# Minibinder mutations against toxin YhaV

Target, toxin YhaV from Alphaproteobacteria: MTDASPFAERNGWKLYRARAFRQSVDPLTEDVARLAAADPDGYRAHPKTKLLARIRSLIVEEIPRDPNAPVYALGNTLGPTHRHWRRAKFLQRFRLFFRFDSASRIIVYAWVNDETTLRKAGARSDPYAVFVRRLDDGDPPDDWDELLTDARSTEASGLSDR

Starting binder: MEEVFKFLLRTHVLLGGEKTLDYVLKQIVKAGMSEEEFKKFFEKNSKDMSKGMKEKVLKRAKEQYKKAKQ

Here is the predicted structure of the unmutated complex.
Amino acid sequence: MTDASPFAERNGWKLYRARAFRQSVDPLTEDVARLAAADPDGYRAHPKTKLLARIRSLIVEEIPRDPNAPVYALGNTLGPTHRHWRRAKFLQRFRLFFRFDSASRIIVYAWVNDETTLRKAGARSDPYAVFVRRLDDGDPPDDWDELLTDARSTEASGLSDR
Amino acid sequence: MEEVFKFLLRTHVLLGGEKTLDYVLKQIVKAGMSEEEFKKFFEKNSKDMSKGMKEKVLKRAKEQYKKAKQ
């Protein structure tokens, strides 16, 4: 059933990234790597570095402690057909969306917003509005089996998609 | 210097793509860390990575050290 390795494991959880998550985070990793090379003594203070460090802490440390924690539950926030999604709030205006399956001990990190889609209730750019539109477009897939297939394909293509 | 590389490995290797990984590894080689030093450093800083990810990183690192000798 499982073809590709997760990118990481923590607390018995196997951690995967959907393609949409990689697309949202990969440019940030590139920027921070260049900042660090250019300014090794100062790059940690840069907002992009702090954002990336916070994302790492969420996906590797905090969420795997208990992905089913009530703080991540959305209820009807994405509408009645998307109740199975979870999200972590961080840095006031950022949202990281994920799903998990307790039986297989799998977490799939699906998408995170950026500075162009900061939390702003009622705005088209609001991360909840954006994520619903992405789900309607099928990227990331809403269906668990499709989401997991997408994430495994993303991890199987190595550290980057072309 | 090691602190910079620790952050980059723990964050970029985990979250980044192959292009970002190769960039980071090239910076580590350029800074003068030997391949033996890198392997020890990587082992300390990769505990959360899956076995498959560790193998990919070590393969890419070997290629970077080979290129640096040319």

All structures and binding outcomes here are computed predictions, with no experimental measurements behind them.

## Candidate 1: L14Q, L15H, S50D

The mutations are L to Q at position 14, L to H at position 15 and S to D at position 50. In the starting design, the initial reference, binder L14 touches target F7 and V60, L15 sits among target V25, L52, R56 and I59, and S50 hydrogen-bonds to the target backbone at P6 and F7.

With the binder so modified, its predicted affinity falls. No reliable pose emerges, possibly because polar groups suit the leucines' hydrophobic site poorly.

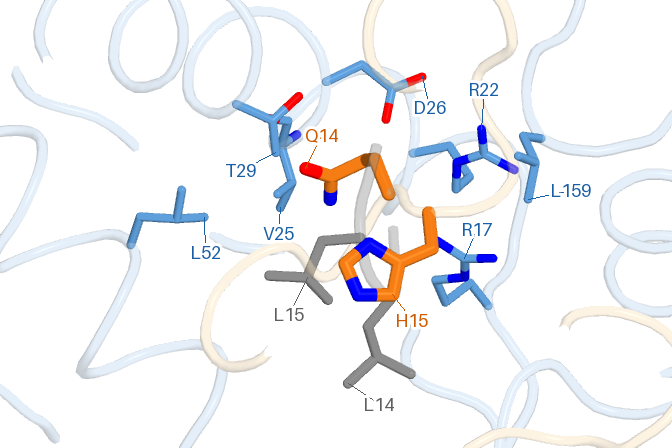
Mutations at positions 14 and 15, overlaid on the reference pose, with old side chains gray, new ones orange and target residues, including R17, V25 and L52, blue. Throughout, dashed lines are the polar contacts of just the one model drawn; a bond that most other predictions lack is treated as absent in the text.

## Candidate 2: V13A, V24I

This candidate changes V to A at position 13, which has no stable target contact, and V to I at position 24, which grazes target A33.

Predicted binding is preserved. Binder I24 rests more fully on target A33, apparently to little benefit, and the reference stays.

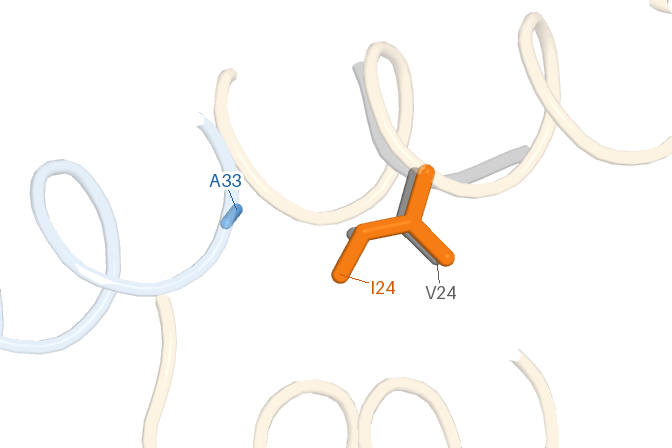
V to I at position 24, beside target A33.

## Candidate 3: H12V, L14F, T20R

The mutations are H to V at position 12, L to F at position 14 and T to R at position 20. Binder H12 contacts target T29, V32 and A33, L14 meets target F7 and V60, and T20 touches target T29 and E30.

If you make these mutations, predicted binding goes down. The complex is uncertain, though the bulkier residues at 14 and 20 may crowd the interface.

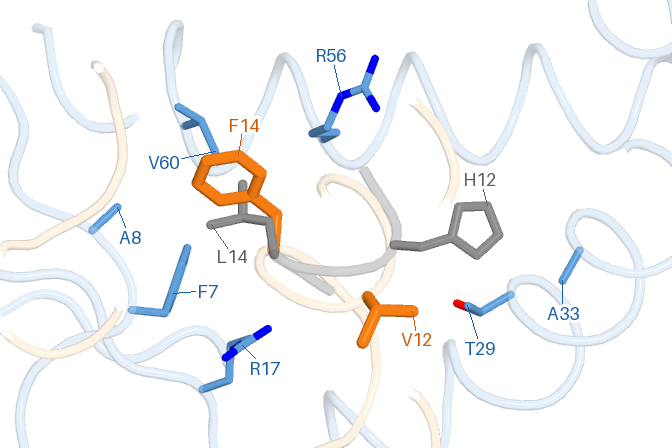
Mutations at positions 12 and 14, with target F7, T29, A33 and V60.

## Candidate 4: R10D, G17K

The binder changes R to D at position 10, beside the like-charged target R56, and G to K at position 17, a loop residue brushing target R22, D26 and S160.

What follows for predicted binding is no net effect. Binder D10 forms a salt bridge with target R56, while K17 bridges to target E30 and touches D26. Lost packing at binder V4, L8 and T20 may offset these gains. Neither mutation is kept.

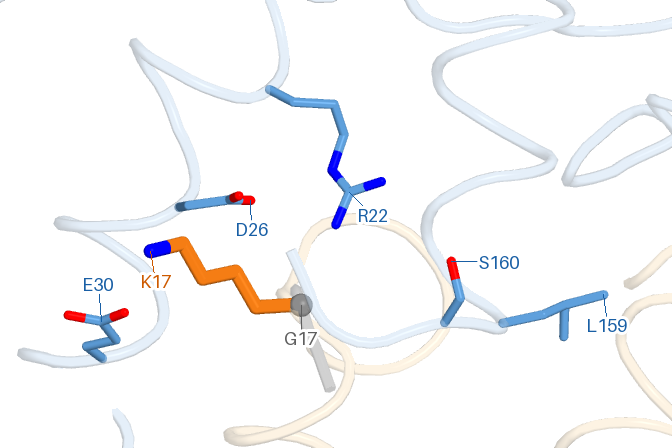
G to K at position 17, with target R22, D26 and E30.

## Candidate 5: F7I, R10M

F to I at position 7 accompanies R to M at position 10. Binder F7 nestles among target V32, Y43, T49 and A53, while binder R10 lies against target R56.

Through these mutations, modelled affinity falls. No dependable pose results; isoleucine may fail to fill the space the ring occupies.

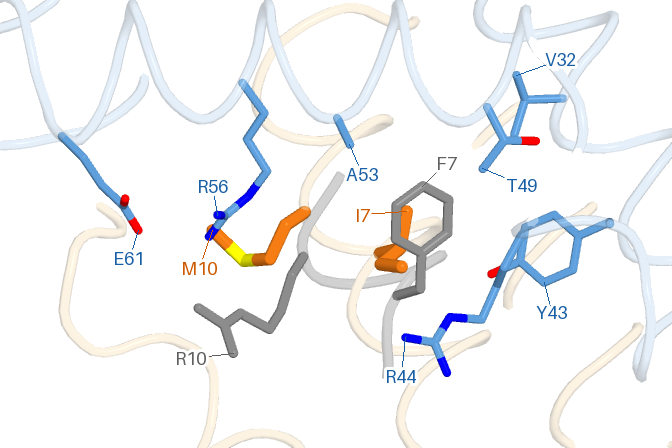
Mutations at positions 7 and 10, with target V32, Y43 and R56.

## Candidate 6: L15K, E18R

The mutations are L to K at position 15 and E to R at position 18. Binder L15 contacts target V25, L52, R56 and I59, whereas E18 only skims target S157, G158 and S160.

Predicted binding is impaired, and the binder's placement is unclear. Lysine plausibly fits badly in a hydrophobic site bordered by arginines.

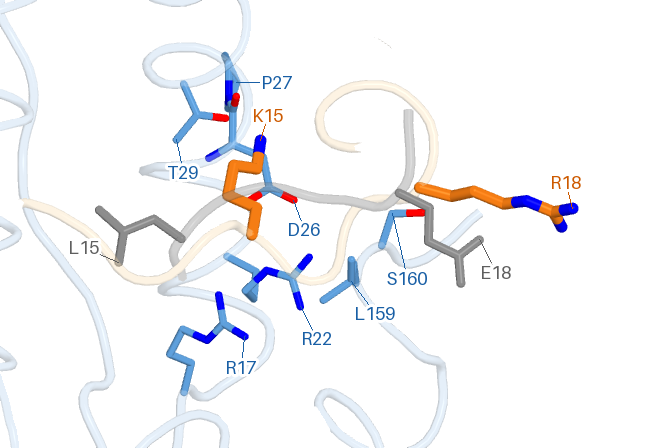
Mutations at positions 15 and 18, overlaid on the reference pose near target R17, R22 and S160.

## Candidate 7: F7Y, L14Q, L15N

This candidate combines F to Y at position 7, L to Q at position 14 and L to N at position 15. The original residues lie against target Y43, V60 and I59 respectively, among others.

Make these changes and expected binding goes down. No contacts can be assigned, but losing both leucines is a plausible cause.

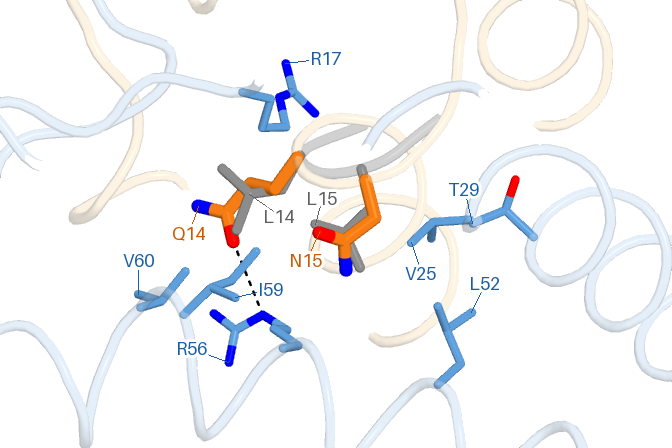
Mutations at positions 14 and 15, with target L52, I59 and V60.

## Candidate 8: G17I, E18R, S50A

The binder takes G to I at position 17, E to R at position 18 and S to A at position 50. Its G17 and E18 make glancing contacts, while S50 hydrogen-bonds to the backbone of target P6.

The predicted consequence is impaired binding, without a trustworthy pose. Removing the serine hydroxyl or stiffening the glycine loop could contribute.

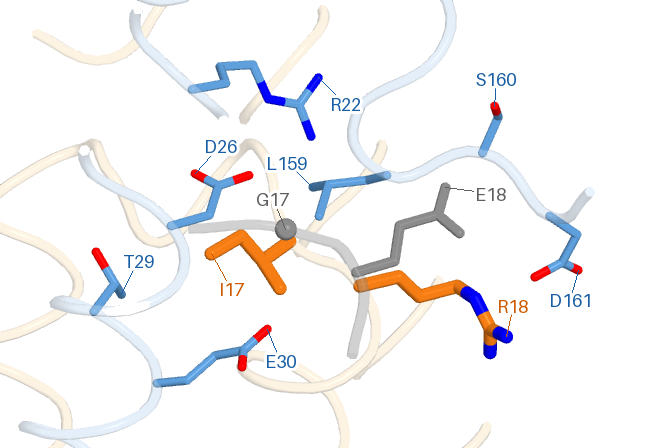
Mutations at positions 17 and 18, with target R22, D26 and S160.

## Candidate 9: L14R, Y23R

L to R at position 14 joins Y to R at position 23. Binder L14 touches target F7 and V60, and Y23 covers target A33, R34 and A37.

Modified this way, the binder loses predicted affinity. Its pose is unresolved; added positive charge near target R56 and R34 may be unwelcome.

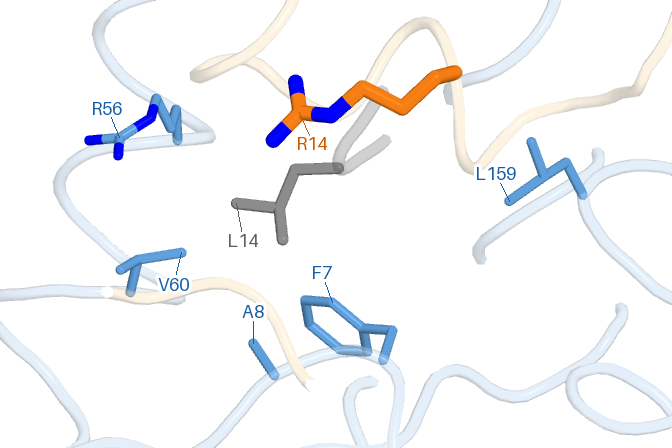
L to R at position 14, overlaid on the reference pose near target F7, R56 and V60.

## Candidate 10: L15V, G16D, Q27E

The mutations are L to V at position 15, G to D at position 16 and Q to E at position 27. Binder L15 reaches target L52 and I59, the G16 backbone hydrogen-bonds to target R22, and Q27 grazes target A37.

Computed binding is impaired, with no clear docking arrangement. Valine may be too short, or aspartate may distort the loop.

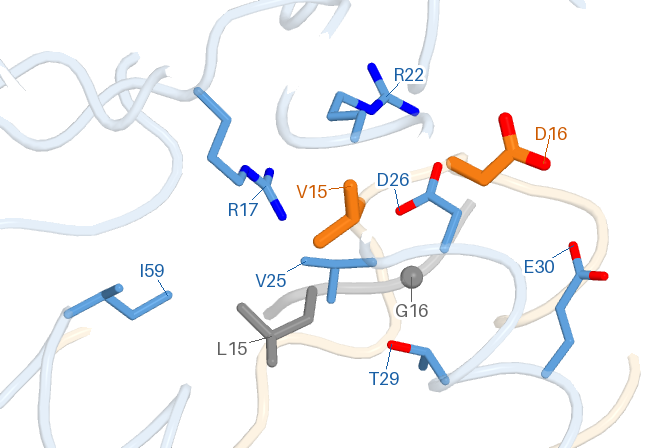
Mutations at positions 15 and 16, with target R22, V25 and I59.

## Candidate 11: G16N, Q27Y

This candidate changes G to N at position 16, whose backbone bonds to target R22, and Q to Y at position 27, which brushes target A37.

If you introduce both, predicted binding goes down, and no reliable complex emerges. Both candidates replacing binder G16 fare worse, suggesting that the loop favors glycine, though neither isolates it.

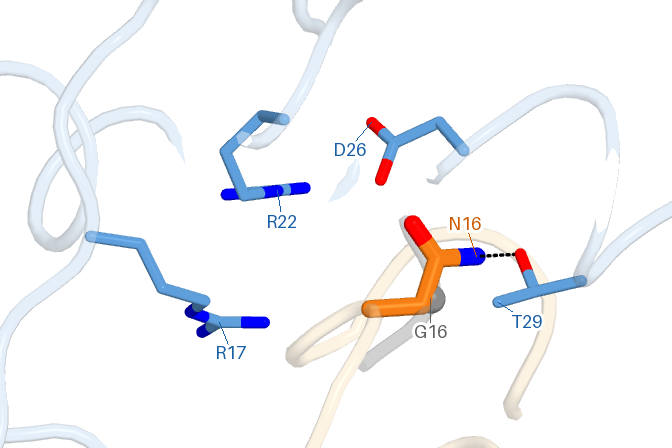
G to N at position 16, with target R17, R22 and D26.

## Candidate 12: V4G, H12F

The binder changes V to G at position 4 and H to F at position 12. Its V4 touches target P40 and Y43, while H12 contacts target T29, V32 and A33, hydrogen-bonding to the A33 backbone.

No net effect on predicted binding follows. Binder G4 scarcely reaches the target, and F12 rests against target V32, A33 and L52. Nonpolar packing may compensate for the lost hydrogen bond. The reference is unchanged.

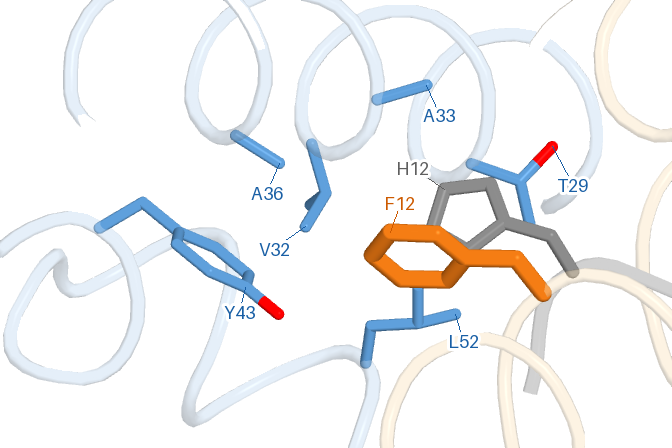
H to F at position 12, with target V32, A33 and L52.

## Candidate 13: F7W, L15N, E18R

The mutations are F to W at position 7, L to N at position 15 and E to R at position 18. Binder F7 sits by target V32 and Y43, L15 by target L52 and I59, and E18 skims the target's tail.

Through this combination, predicted affinity falls. The pose is uncertain, but loss of binder L15 is again a likely contributor.

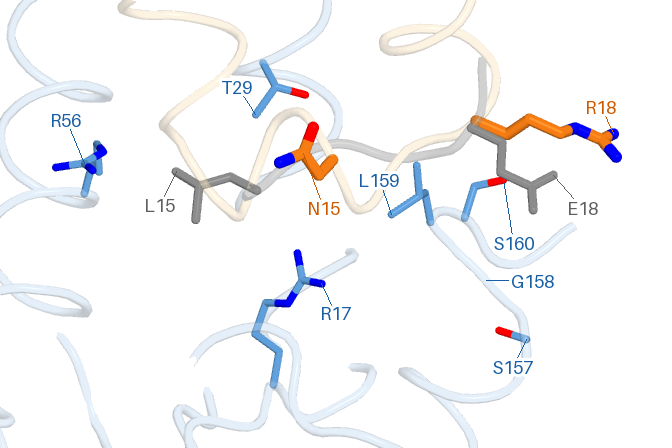
Mutations at positions 15 and 18, overlaid on the reference pose near target R17, R56 and L159.

## Candidate 14: F7Y, H12V, K56E

This candidate combines F to Y at position 7, H to V at position 12 and K to E at position 56. Binder F7 contacts target V32, Y43, T49 and A53, H12 meets target T29, V32 and A33, and K56 grazes target E155 and G158.

Predicted binding is greatly improved, and this becomes the reference. Binder Y7 keeps target V32 and Y43, V12 retains histidine's packing partners, and E56 brushes target L159. Binder T11 gains a hydrogen bond to target R56, which no longer sits close to the charge of binder R10. Compact, nonpolar valine may suit its site, although it also appears in the weaker-scoring candidate 3 and no mutation is isolated here.

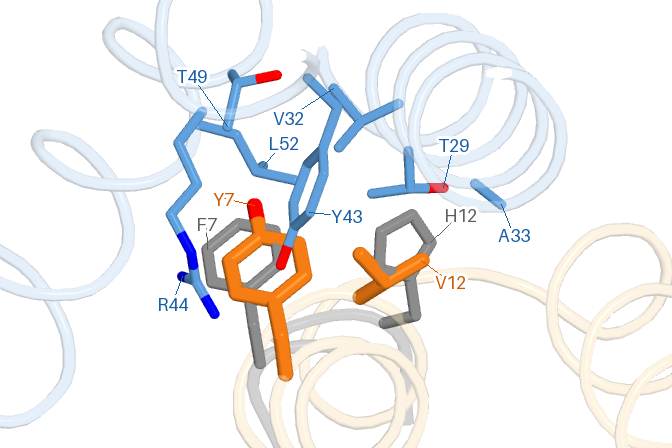
Mutations at positions 7 and 12, with target T29, V32, A33 and Y43.

## Candidate 15: Y7F, Y23F

Y to F at position 7 accompanies Y to F at position 23. Binder Y7 touches target V32 and Y43, and Y23 covers target A33, R34 and A37.

If you remove both hydroxyls, predicted binding goes up, giving a new reference. Binder F7 regains target T49, F23 keeps the same partners, and L14 gains contact with target R56, although T11 loses its hydrogen bond. One or both sites seem to prefer a purely hydrophobic ring.

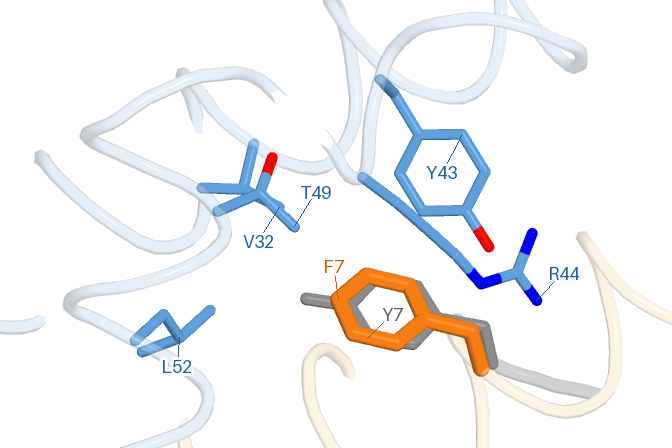
Y to F at position 7, with target V32, Y43 and T49.

## Candidate 16: L8E, K19E

The binder changes L to E at position 8, which touches target A33 and A36, and K to E at position 19, which lies against target E30.

What follows is a large predicted impairment, with no dependable pose. Burying charge against alanines and confronting target E30 with another acid could both be costly.

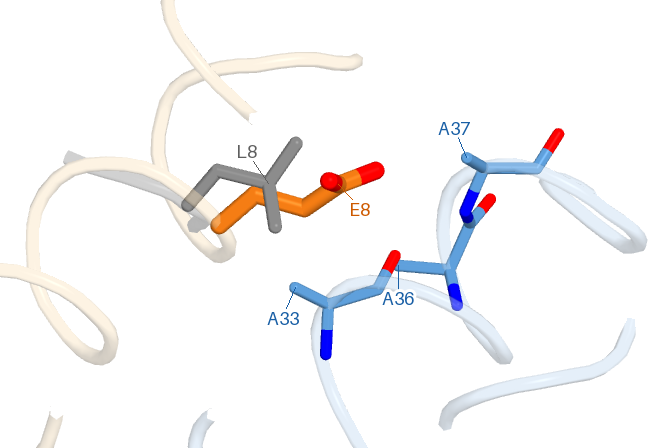
L to E at position 8, overlaid on the reference pose near target A33, A36 and A37.

## Candidate 17: V4I, L14A

V to I at position 4 joins L to A at position 14. Binder V4 contacts target A36 and P40, and L14 rests on target R56.

With these mutations, modelled affinity falls sharply. The contacts are unresolved, but alanine probably sacrifices useful packing, and isoleucine may add crowding.

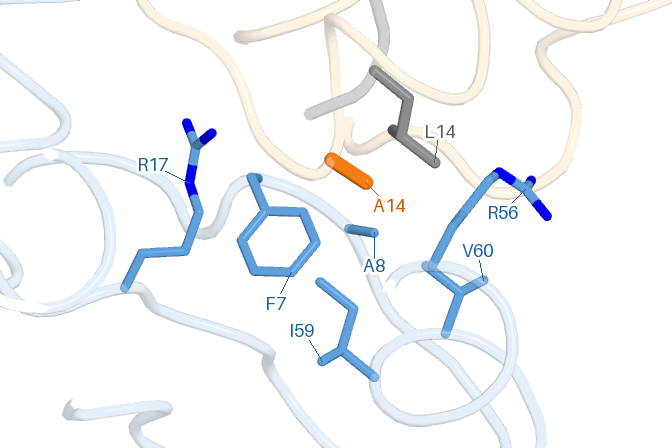
L to A at position 14, with target F7, R56 and V60.

## Final design and target preferences

Candidate 15 is the best overall, with far better predicted binding than the start. It carries H to V at position 12, Y to F at position 23 and K to E at position 56.

Final binder: MEEVFKFLLRTVVLLGGEKTLDFVLKQIVKAGMSEEEFKKFFEKNSKDMSKGMKEEVLKRAKEQYKKAKQ

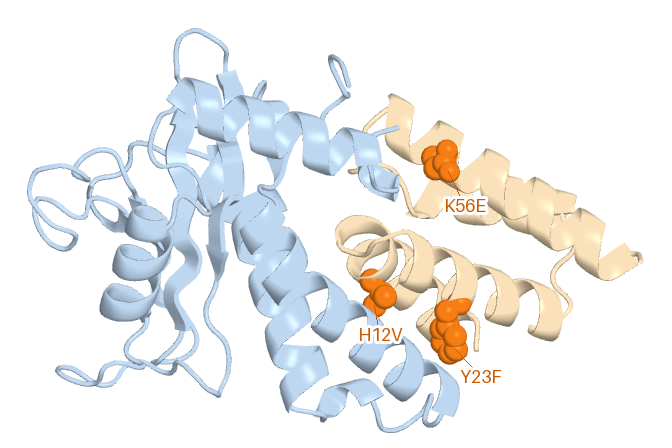
The final complex, with target pale blue, binder pale orange and side chains that differ from the start as orange spheres.

The predictions favor a hydrophobic face on the binder's first helix: phenylalanine at 7 against target V32, Y43 and T49, leucine at 8 against target A33 and A36, valine at 12 against target T29 and A33, and leucines at 14 and 15 around target R56. On the second helix, they favor phenylalanine at 23 over target A33, R34 and A37.

Polar contacts support this face. Binder D48 forms salt bridges with target R10 and R56, and binder S50 hydrogen-bonds to the target backbone at P6 and F7. Extra salt bridges from binder positions 10 and 17 bring no net predicted gain.

The predictions discourage replacing binder L14, L15 or G16, or placing acids at 8 and 19. Because every candidate combines mutations, these preferences for individual positions remain inferences.